# Mutating a helical minibinder against a Eubacteriales serine kinase

An exposed phenylalanine marked the site on the target, a serine kinase from Eubacteriales (possibly a single domain of it). Methionine and isoleucine side chains lay nearby, forming a nonpolar patch bordered by polar residues and loops.

Target sequence: MITKTISLNTIVDVKEFVNIVARYDFEVDLVSGRYHIDGKSIMGIFSLDLSKPIKMEIHSDDCDAFLKEIQRFIVE

Starting binder, 72 residues: SNRARRAARLIQAAADELARRGLDEPAANLRRAIAQGGEEADEEFPRMFFESLKREMPDFPPEVIEEFERGS

Predicted complex (target, then binder):
């Protein structure tokens, strides 16, 4: 499992993120506050406080291509 | 356009229903999306949103979803 911190600031960011995650078969979870949701779920993402960084849990050890595609959303 | 106005109304109706169910944060986020959406919040985002809603909340009023899927 790989963990990253991301920021999804706009509706376009959410749309693009979900479109990317949906192309991969491994699980991606998003965690913020009390919420632990499926990163493929646009309804779940809108339950999160998008003004704050979000923890992303990637349930794969082989996700380099995915990480490259979502790199612009990663914050450090 | 009539499609954009129809899509905006349907998303607003969905936001109102989420708020009635006590899901205030999703409702606020969705209302913000409507306000930001102008002409660029056209067909793709509402389609993705309602597909997610149908999958995630199957007890959500289906007439809202069916009305959007029929188009303008």
């Amino acid at each position: 499992m790989i963990t990253k911190t991301i920021s999804l600031n706009t509706i376009v960011d959410v749309k693009e993120f979900v479109n990317i995650v949906a192309r991969y078969d491994f699980e991606v979870d998003l965690v913020s506050g009390r919420y632990h949701i499926d990163g493929k779920s646009i309804m779940g993402i809108f339950s999160l406080d998008l003004s704050k960084p979000i923890k992303m849990e990637i349930h794969s050890d082989d996700c380099d291509a995915f990480l490259k595609e979502i790199q612009r959303f990663i914050v450090e | 356009s009539n499609r954009a106005r129809r899509a905006a109304r349907l998303i607003q109706a969905a936001a109102d229903e989420l708020a009635r169910r006590g899901l205030d944060e999703p409702a606020a986020n969705l209302r913000r999306a409507i306000a930001q959406g102008g002409e660029e919040a056209d067909e793709e985002f509402p389609r993705m949103f309602f597909e997610s809603l149908k999958r995630e909340m199957p007890d959500f009023p289906p007439e809202v979803i069916e009305e959007f899927e029929r188009g303008s």

The binder faced this patch mainly with helices 2 and 3. Each design was made from the template, the best sequence up to that point, and compared with it. All structures and effects on binding were computed, not measured.

## 1. N29S/S52E

Predicted affinity decreased with N29S/S52E. In the template, Asn29 on helix 2 lay against target Phe46 and hydrogen-bonded to the backbone of Phe46 and Leu48. Binder Ser52 on helix 3 touched target Ile42 and bonded to the Met43 backbone. The mutant could not be placed reliably, and neither mutation could be blamed individually.

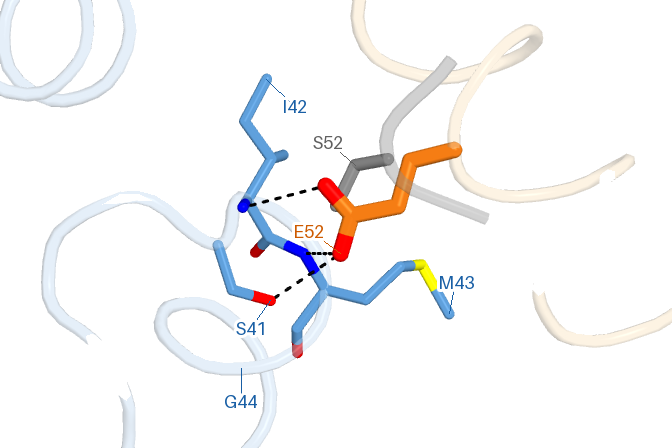
S52E beside target Ser41, Ile42 and Met43, with the old side chain gray, the new one orange and target residues blue. Each close-up shows one of several predicted models, with close polar atoms joined by dashes; a bond that most other predictions lack is treated as absent in the text.

## 2. M48Y

M48Y came out behind in the prediction. Binder Met48 on helix 3 had rested among target Lys15, Val18, Asn19 and Ile42. The tyrosine version gave no dependable complex, perhaps because a rigid ring could not follow that surface as flexible methionine did.

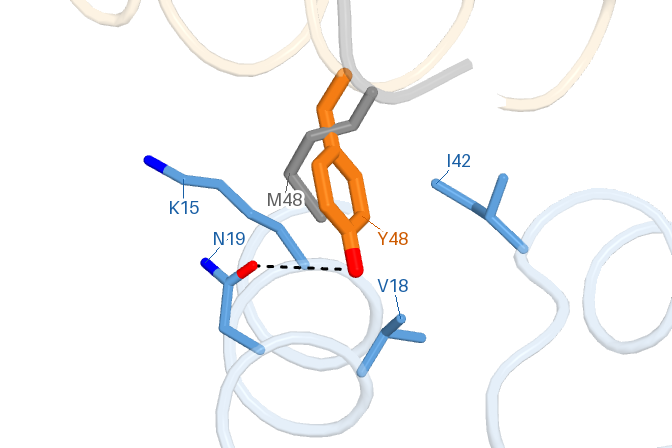
M48Y with target Lys15, Val18, Asn19 and Ile42.

## 3. A33Y/F45Q

With A33Y/F45Q, computed binding went down. Binder Ala33 on helix 2 had touched target Ile11, while Phe45 on helix 3 had covered target Ile11, Ile42 and Phe46. The new binding geometry was uncertain; crowding at position 33 or lost nonpolar surface at 45 could have been responsible.

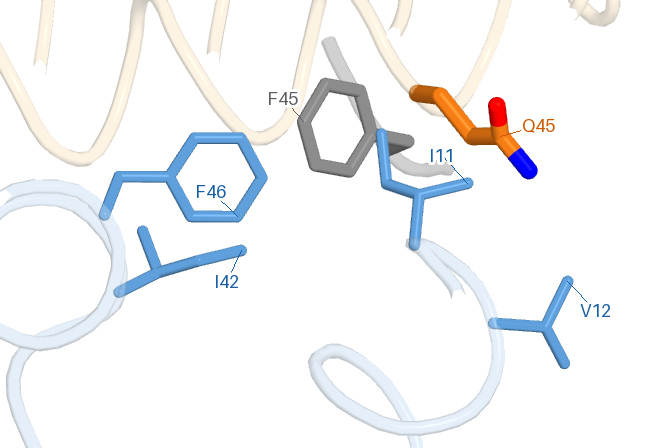
F45Q near target Ile11, Ile42 and Phe46.

## 4. E25Y/E44F

E25Y/E44F was predicted to be harmless but no improvement, and was not kept. On helix 2, Tyr25 traded glutamate's hydrogen bond to target Tyr35 for contact with Ser47, Leu48 and Asp49. On helix 3, Phe44 lay against target Lys15 and Asn19 but gave up the salt bridge to Lys15. Added packing may have offset the lost polar interactions.

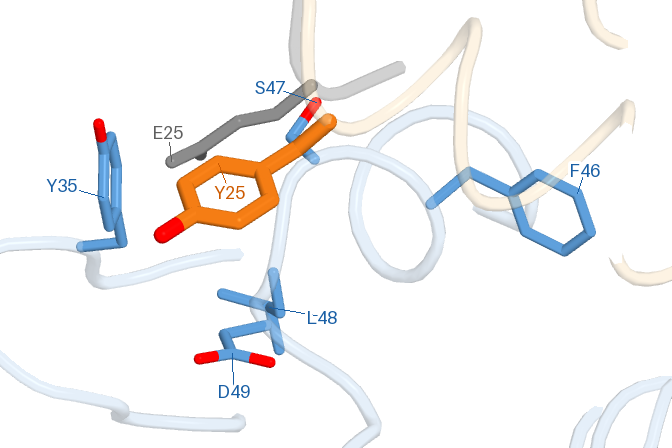
E25Y with target Tyr35, Ser47, Leu48 and Asp49.

## 5. P26I

P26I increased predicted affinity greatly and became the template. Binder Pro26 on helix 2 had only grazed target Phe46 and Ser47, whereas isoleucine settled against both. The larger hydrocarbon probably buried more of the aromatic ring, and replacing proline may also have steadied the helix.

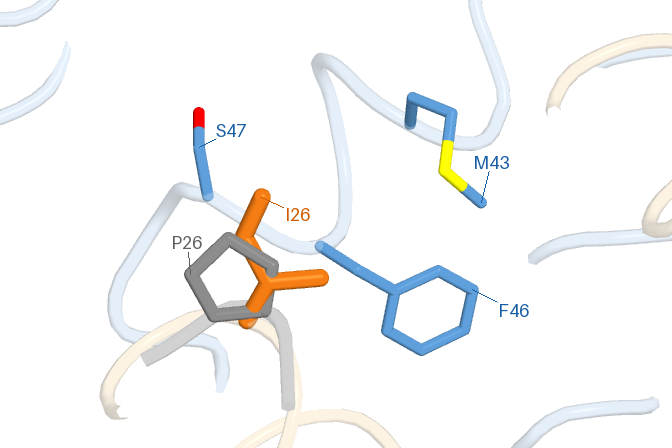
P26I beside target Met43, Phe46 and Ser47.

## 6. S52E

S52E alone was predicted to be harmful. Binder Glu52 kept serine's contacts and added others, including hydrogen bonds to target Ser41 and the Ile42 backbone. However, binder Glu56 lost its bond to Ser41, and binder Phe49 left Ile42. The longer, charged side chain seemed to gain its contacts at its neighbours' expense.

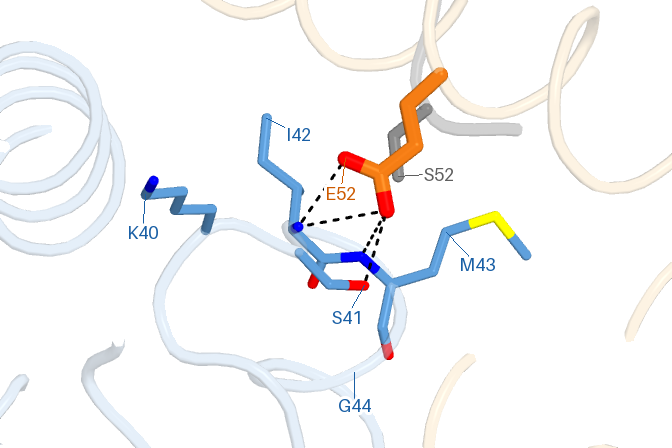
S52E with target Ser41, Ile42 and Met43.

## 7. G38V/M48Q

Computed binding fell sharply with G38V/M48Q. Gly38, in a binder loop, had brushed target Ile11 and Val12, and valine made no lasting contact. Binder Gln48 hydrogen-bonded to target Asn19 but lost methionine's packing, and binder Phe45 slipped off target Ile42. Reduced nonpolar burial was a plausible cause, although valine could also have strained the loop.

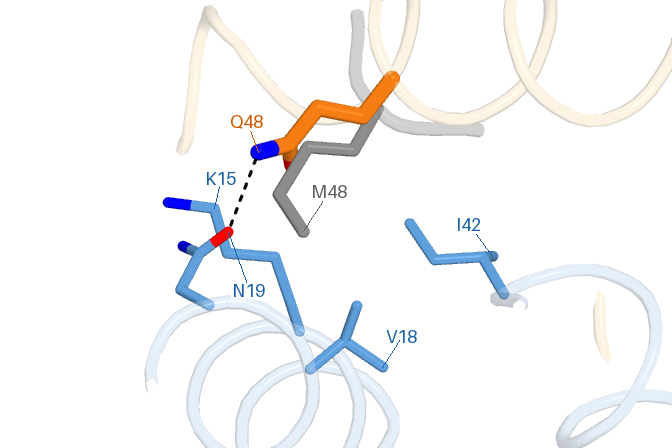
M48Q among target Lys15, Val18, Asn19 and Ile42.

## 8. I26D/Q36H

The I26D/Q36H design was far less likely to bind, by the model, which found no convincing placement for it. Binder Gln36 on helix 2 had only skimmed target Asn9 and Thr10, while binder Ile26 had pressed against Phe46 and Ser47. A charge beside the target's aromatic ring was the likelier problem, though the mutations were not separated.

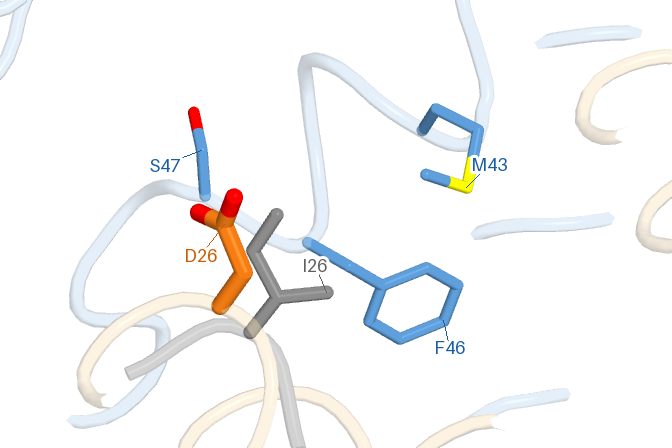
I26D near target Met43, Phe46 and Ser47.

## 9. M48N

M48N came out far behind in the prediction. No trustworthy complex emerged, but asparagine was probably too short and polar to replace methionine against target Val18 and Ile42. Together with the tyrosine and glutamine designs, this suggested a need for a long, flexible, nonpolar side chain.

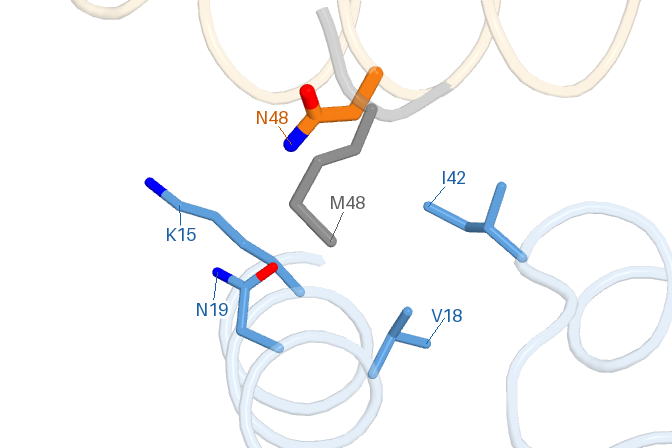
M48N with target Lys15, Val18, Asn19 and Ile42.

## 10. N29W

Predicted affinity dropped steeply with N29W. Binder Asn29 had approached the backbone of target Phe46 and Leu48 closely enough to hydrogen-bond. Tryptophan was presumably too bulky for that space, although the mutant's position was too uncertain to confirm a clash.

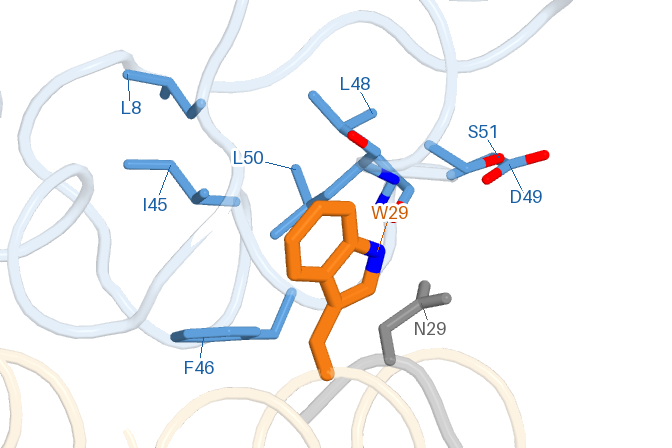
N29W laid onto the earlier design's pose, near target Phe46, Leu48, Asp49 and Leu50.

## 11. A33G/F45L

A33G/F45L lowered computed binding. In this template, binder Ala33 had met target Thr10 and Phe46; glycine made only glancing contact with Ile11. Binder Leu45 still reached target Ile11 and Lys15 but, unlike phenylalanine, missed Ile42 and Phe46. Both mutations removed nonpolar bulk and may have left the interface underfilled.

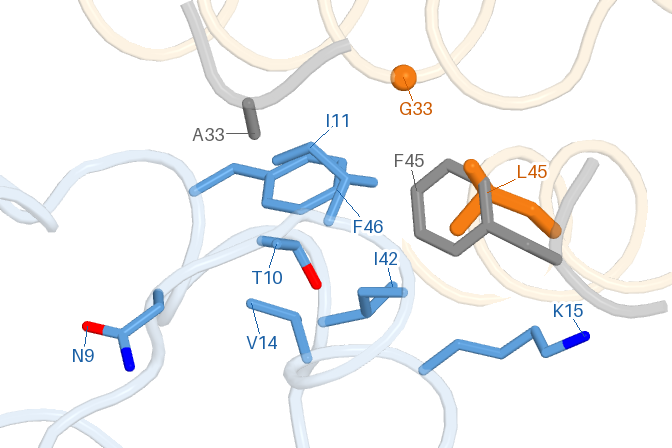
F45L and A33G with target Thr10, Ile11, Lys15, Ile42 and Phe46.

## 12. A33L/L53V

By the model, A33L/L53V made binding less likely. Binder Leu33 added target Ile11 to alanine's contacts, and Val53 on helix 3 touched target Met43 as leucine had. Binder Ser52 lost contact with target Ile42, but the contacts offered no clear explanation.

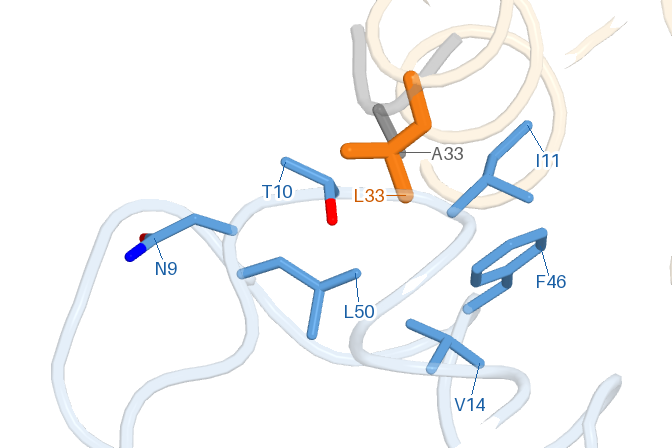
A33L beside target Thr10, Ile11 and Phe46.

## 13. E25Q/N29S

E25Q/N29S came out far ahead in the prediction and joined P26I in the template. Binder Glu25 had scarcely engaged the target in the previous template, whereas Gln25 lay along target Ser47, Leu48 and Asp49. Binder Ser29 kept asparagine's backbone hydrogen bonds and its contact with target Phe46, and added Leu50. Further along helix 2, Arg32 reached target Ser51, and Gln36 met target Asn9 and Thr10.

Removing a negative charge near Asp49 and shortening residue 29 may together have let the helix sit closer. Neither mutation could be credited alone: Tyr25 had made similar contacts in design 4 without a net gain, and N29S had fallen behind when paired with S52E in design 1.

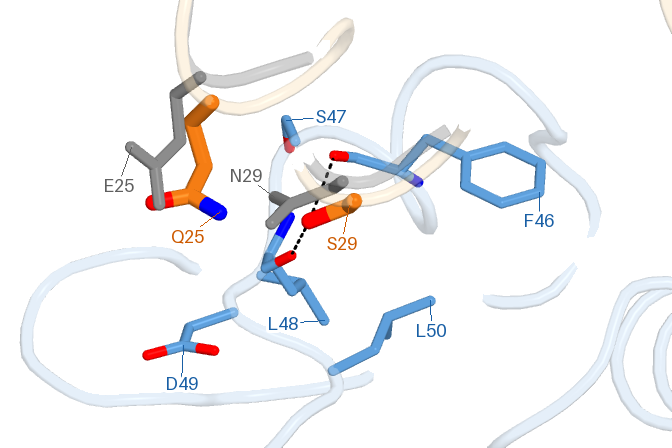
N29S and E25Q along target Phe46, Ser47, Leu48, Asp49 and Leu50.

## 14. G37S/S52E

G37S/S52E decreased predicted affinity. In the binder loop, Ser37 hydrogen-bonded to the backbone of target Ile11, where glycine had made no stable contact. Binder Glu52 again bonded to target Ser41, while binder Glu56 lost both Ser41 and Met43, suggesting that the glutamates competed.

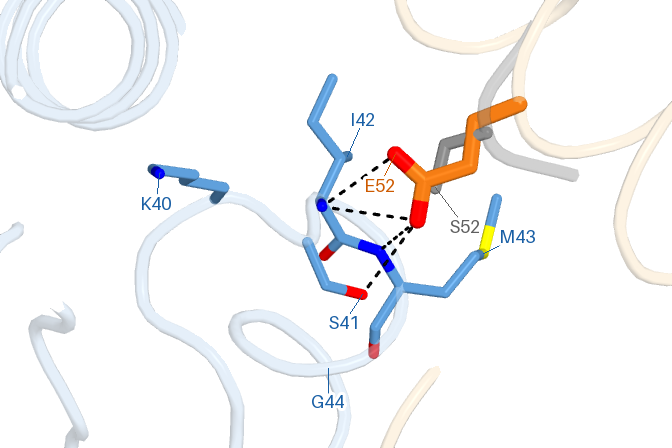
S52E near target Lys40, Ser41, Ile42 and Met43.

## 15. S52E

On the current template, S52E by itself was predicted to be very harmful. Binder Glu52 made the same contacts as in design 14, and binder Glu56 again let go of target Ser41 and Met43. Repulsion between glutamates a helical turn apart, or the cost of burying a charge, may have outweighed the new hydrogen bonds. The milder loss in design 14 suggested that G37S had partly compensated.

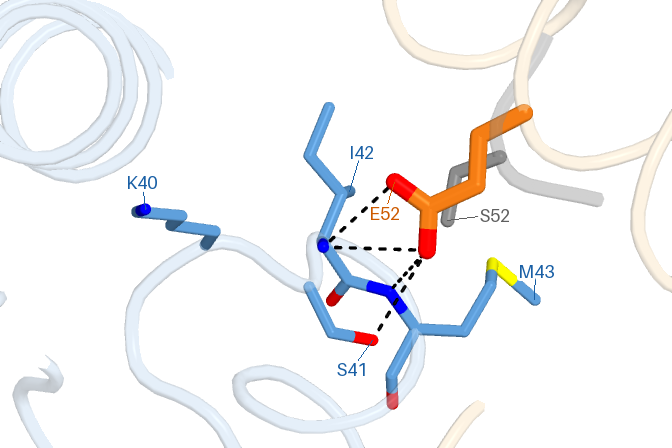
S52E beside target Lys40, Ser41, Ile42 and Met43.

## 16. A33N

Computed binding went down markedly with A33N. Binder residue 33 shifted from target Thr10 and Ile11 to Ile11 and Phe46. Meanwhile, binder Gln25 lost target Leu48 and Asp49, and binder Ser29 lost its bond to the Leu48 backbone. A larger, polar group on this nonpolar surface probably disturbed the seating of helix 2.

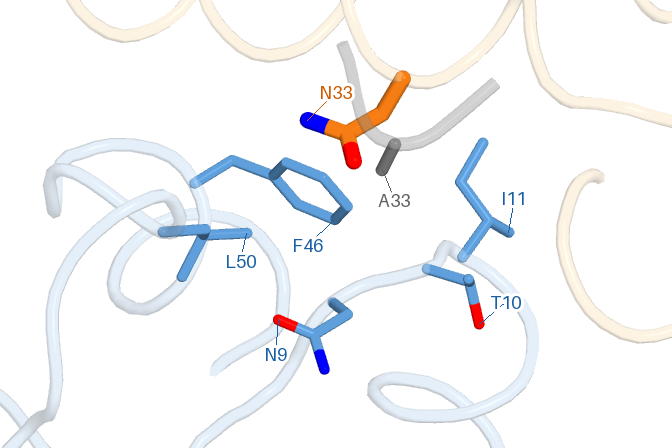
A33N with target Thr10, Ile11 and Phe46.

## The final design

Design 13 was the best overall. It carried E25Q/P26I/N29S, all on helix 2, and had a confidently modelled interface with far higher predicted affinity than the starting binder.

Final sequence: SNRARRAARLIQAAADELARRGLDQIAASLRRAIAQGGEEADEEFPRMFFESLKREMPDFPPEVIEEFERGS

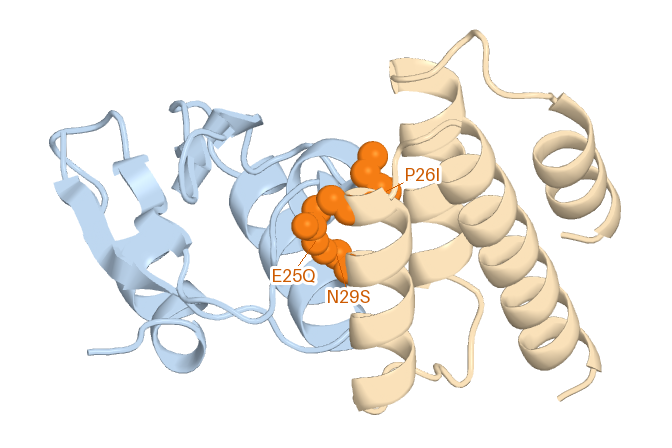
The final complex, with the target pale blue, the binder pale orange and the E25Q/P26I/N29S side chains as orange spheres.

## What this target wants from a binder

The predictions favored a helix seated closely against target Phe46 and the loop after it. On the binder, that meant nonpolar isoleucine at 26, the only mutation that improved a template by itself, and neutral glutamine at 25 paired with a small hydrogen-bonding serine at 29. Alanine suited position 33, facing target Thr10 and Ile11.

On binder helix 3, they favored flexible Met48 against target Val18 and Ile42, and small, uncharged Ser52 at the target Met43 backbone, leaving target Ser41 to binder Glu56. Aromatic Phe45 over target Ile11 and Phe46 also appeared preferable, though it was changed only alongside other mutations. Binder Phe49 and Leu53 covered target Met43, and binder Glu40 and Glu44 formed salt bridges with target Lys15, but their individual contributions were untested.

The predictions disfavored glutamate at binder position 52, tryptophan at 29, asparagine at 33, polar or aromatic replacements at 48, and probably a negative charge at 26. Extra hydrogen bonds did not raise predicted affinity when they came at the cost of existing packing.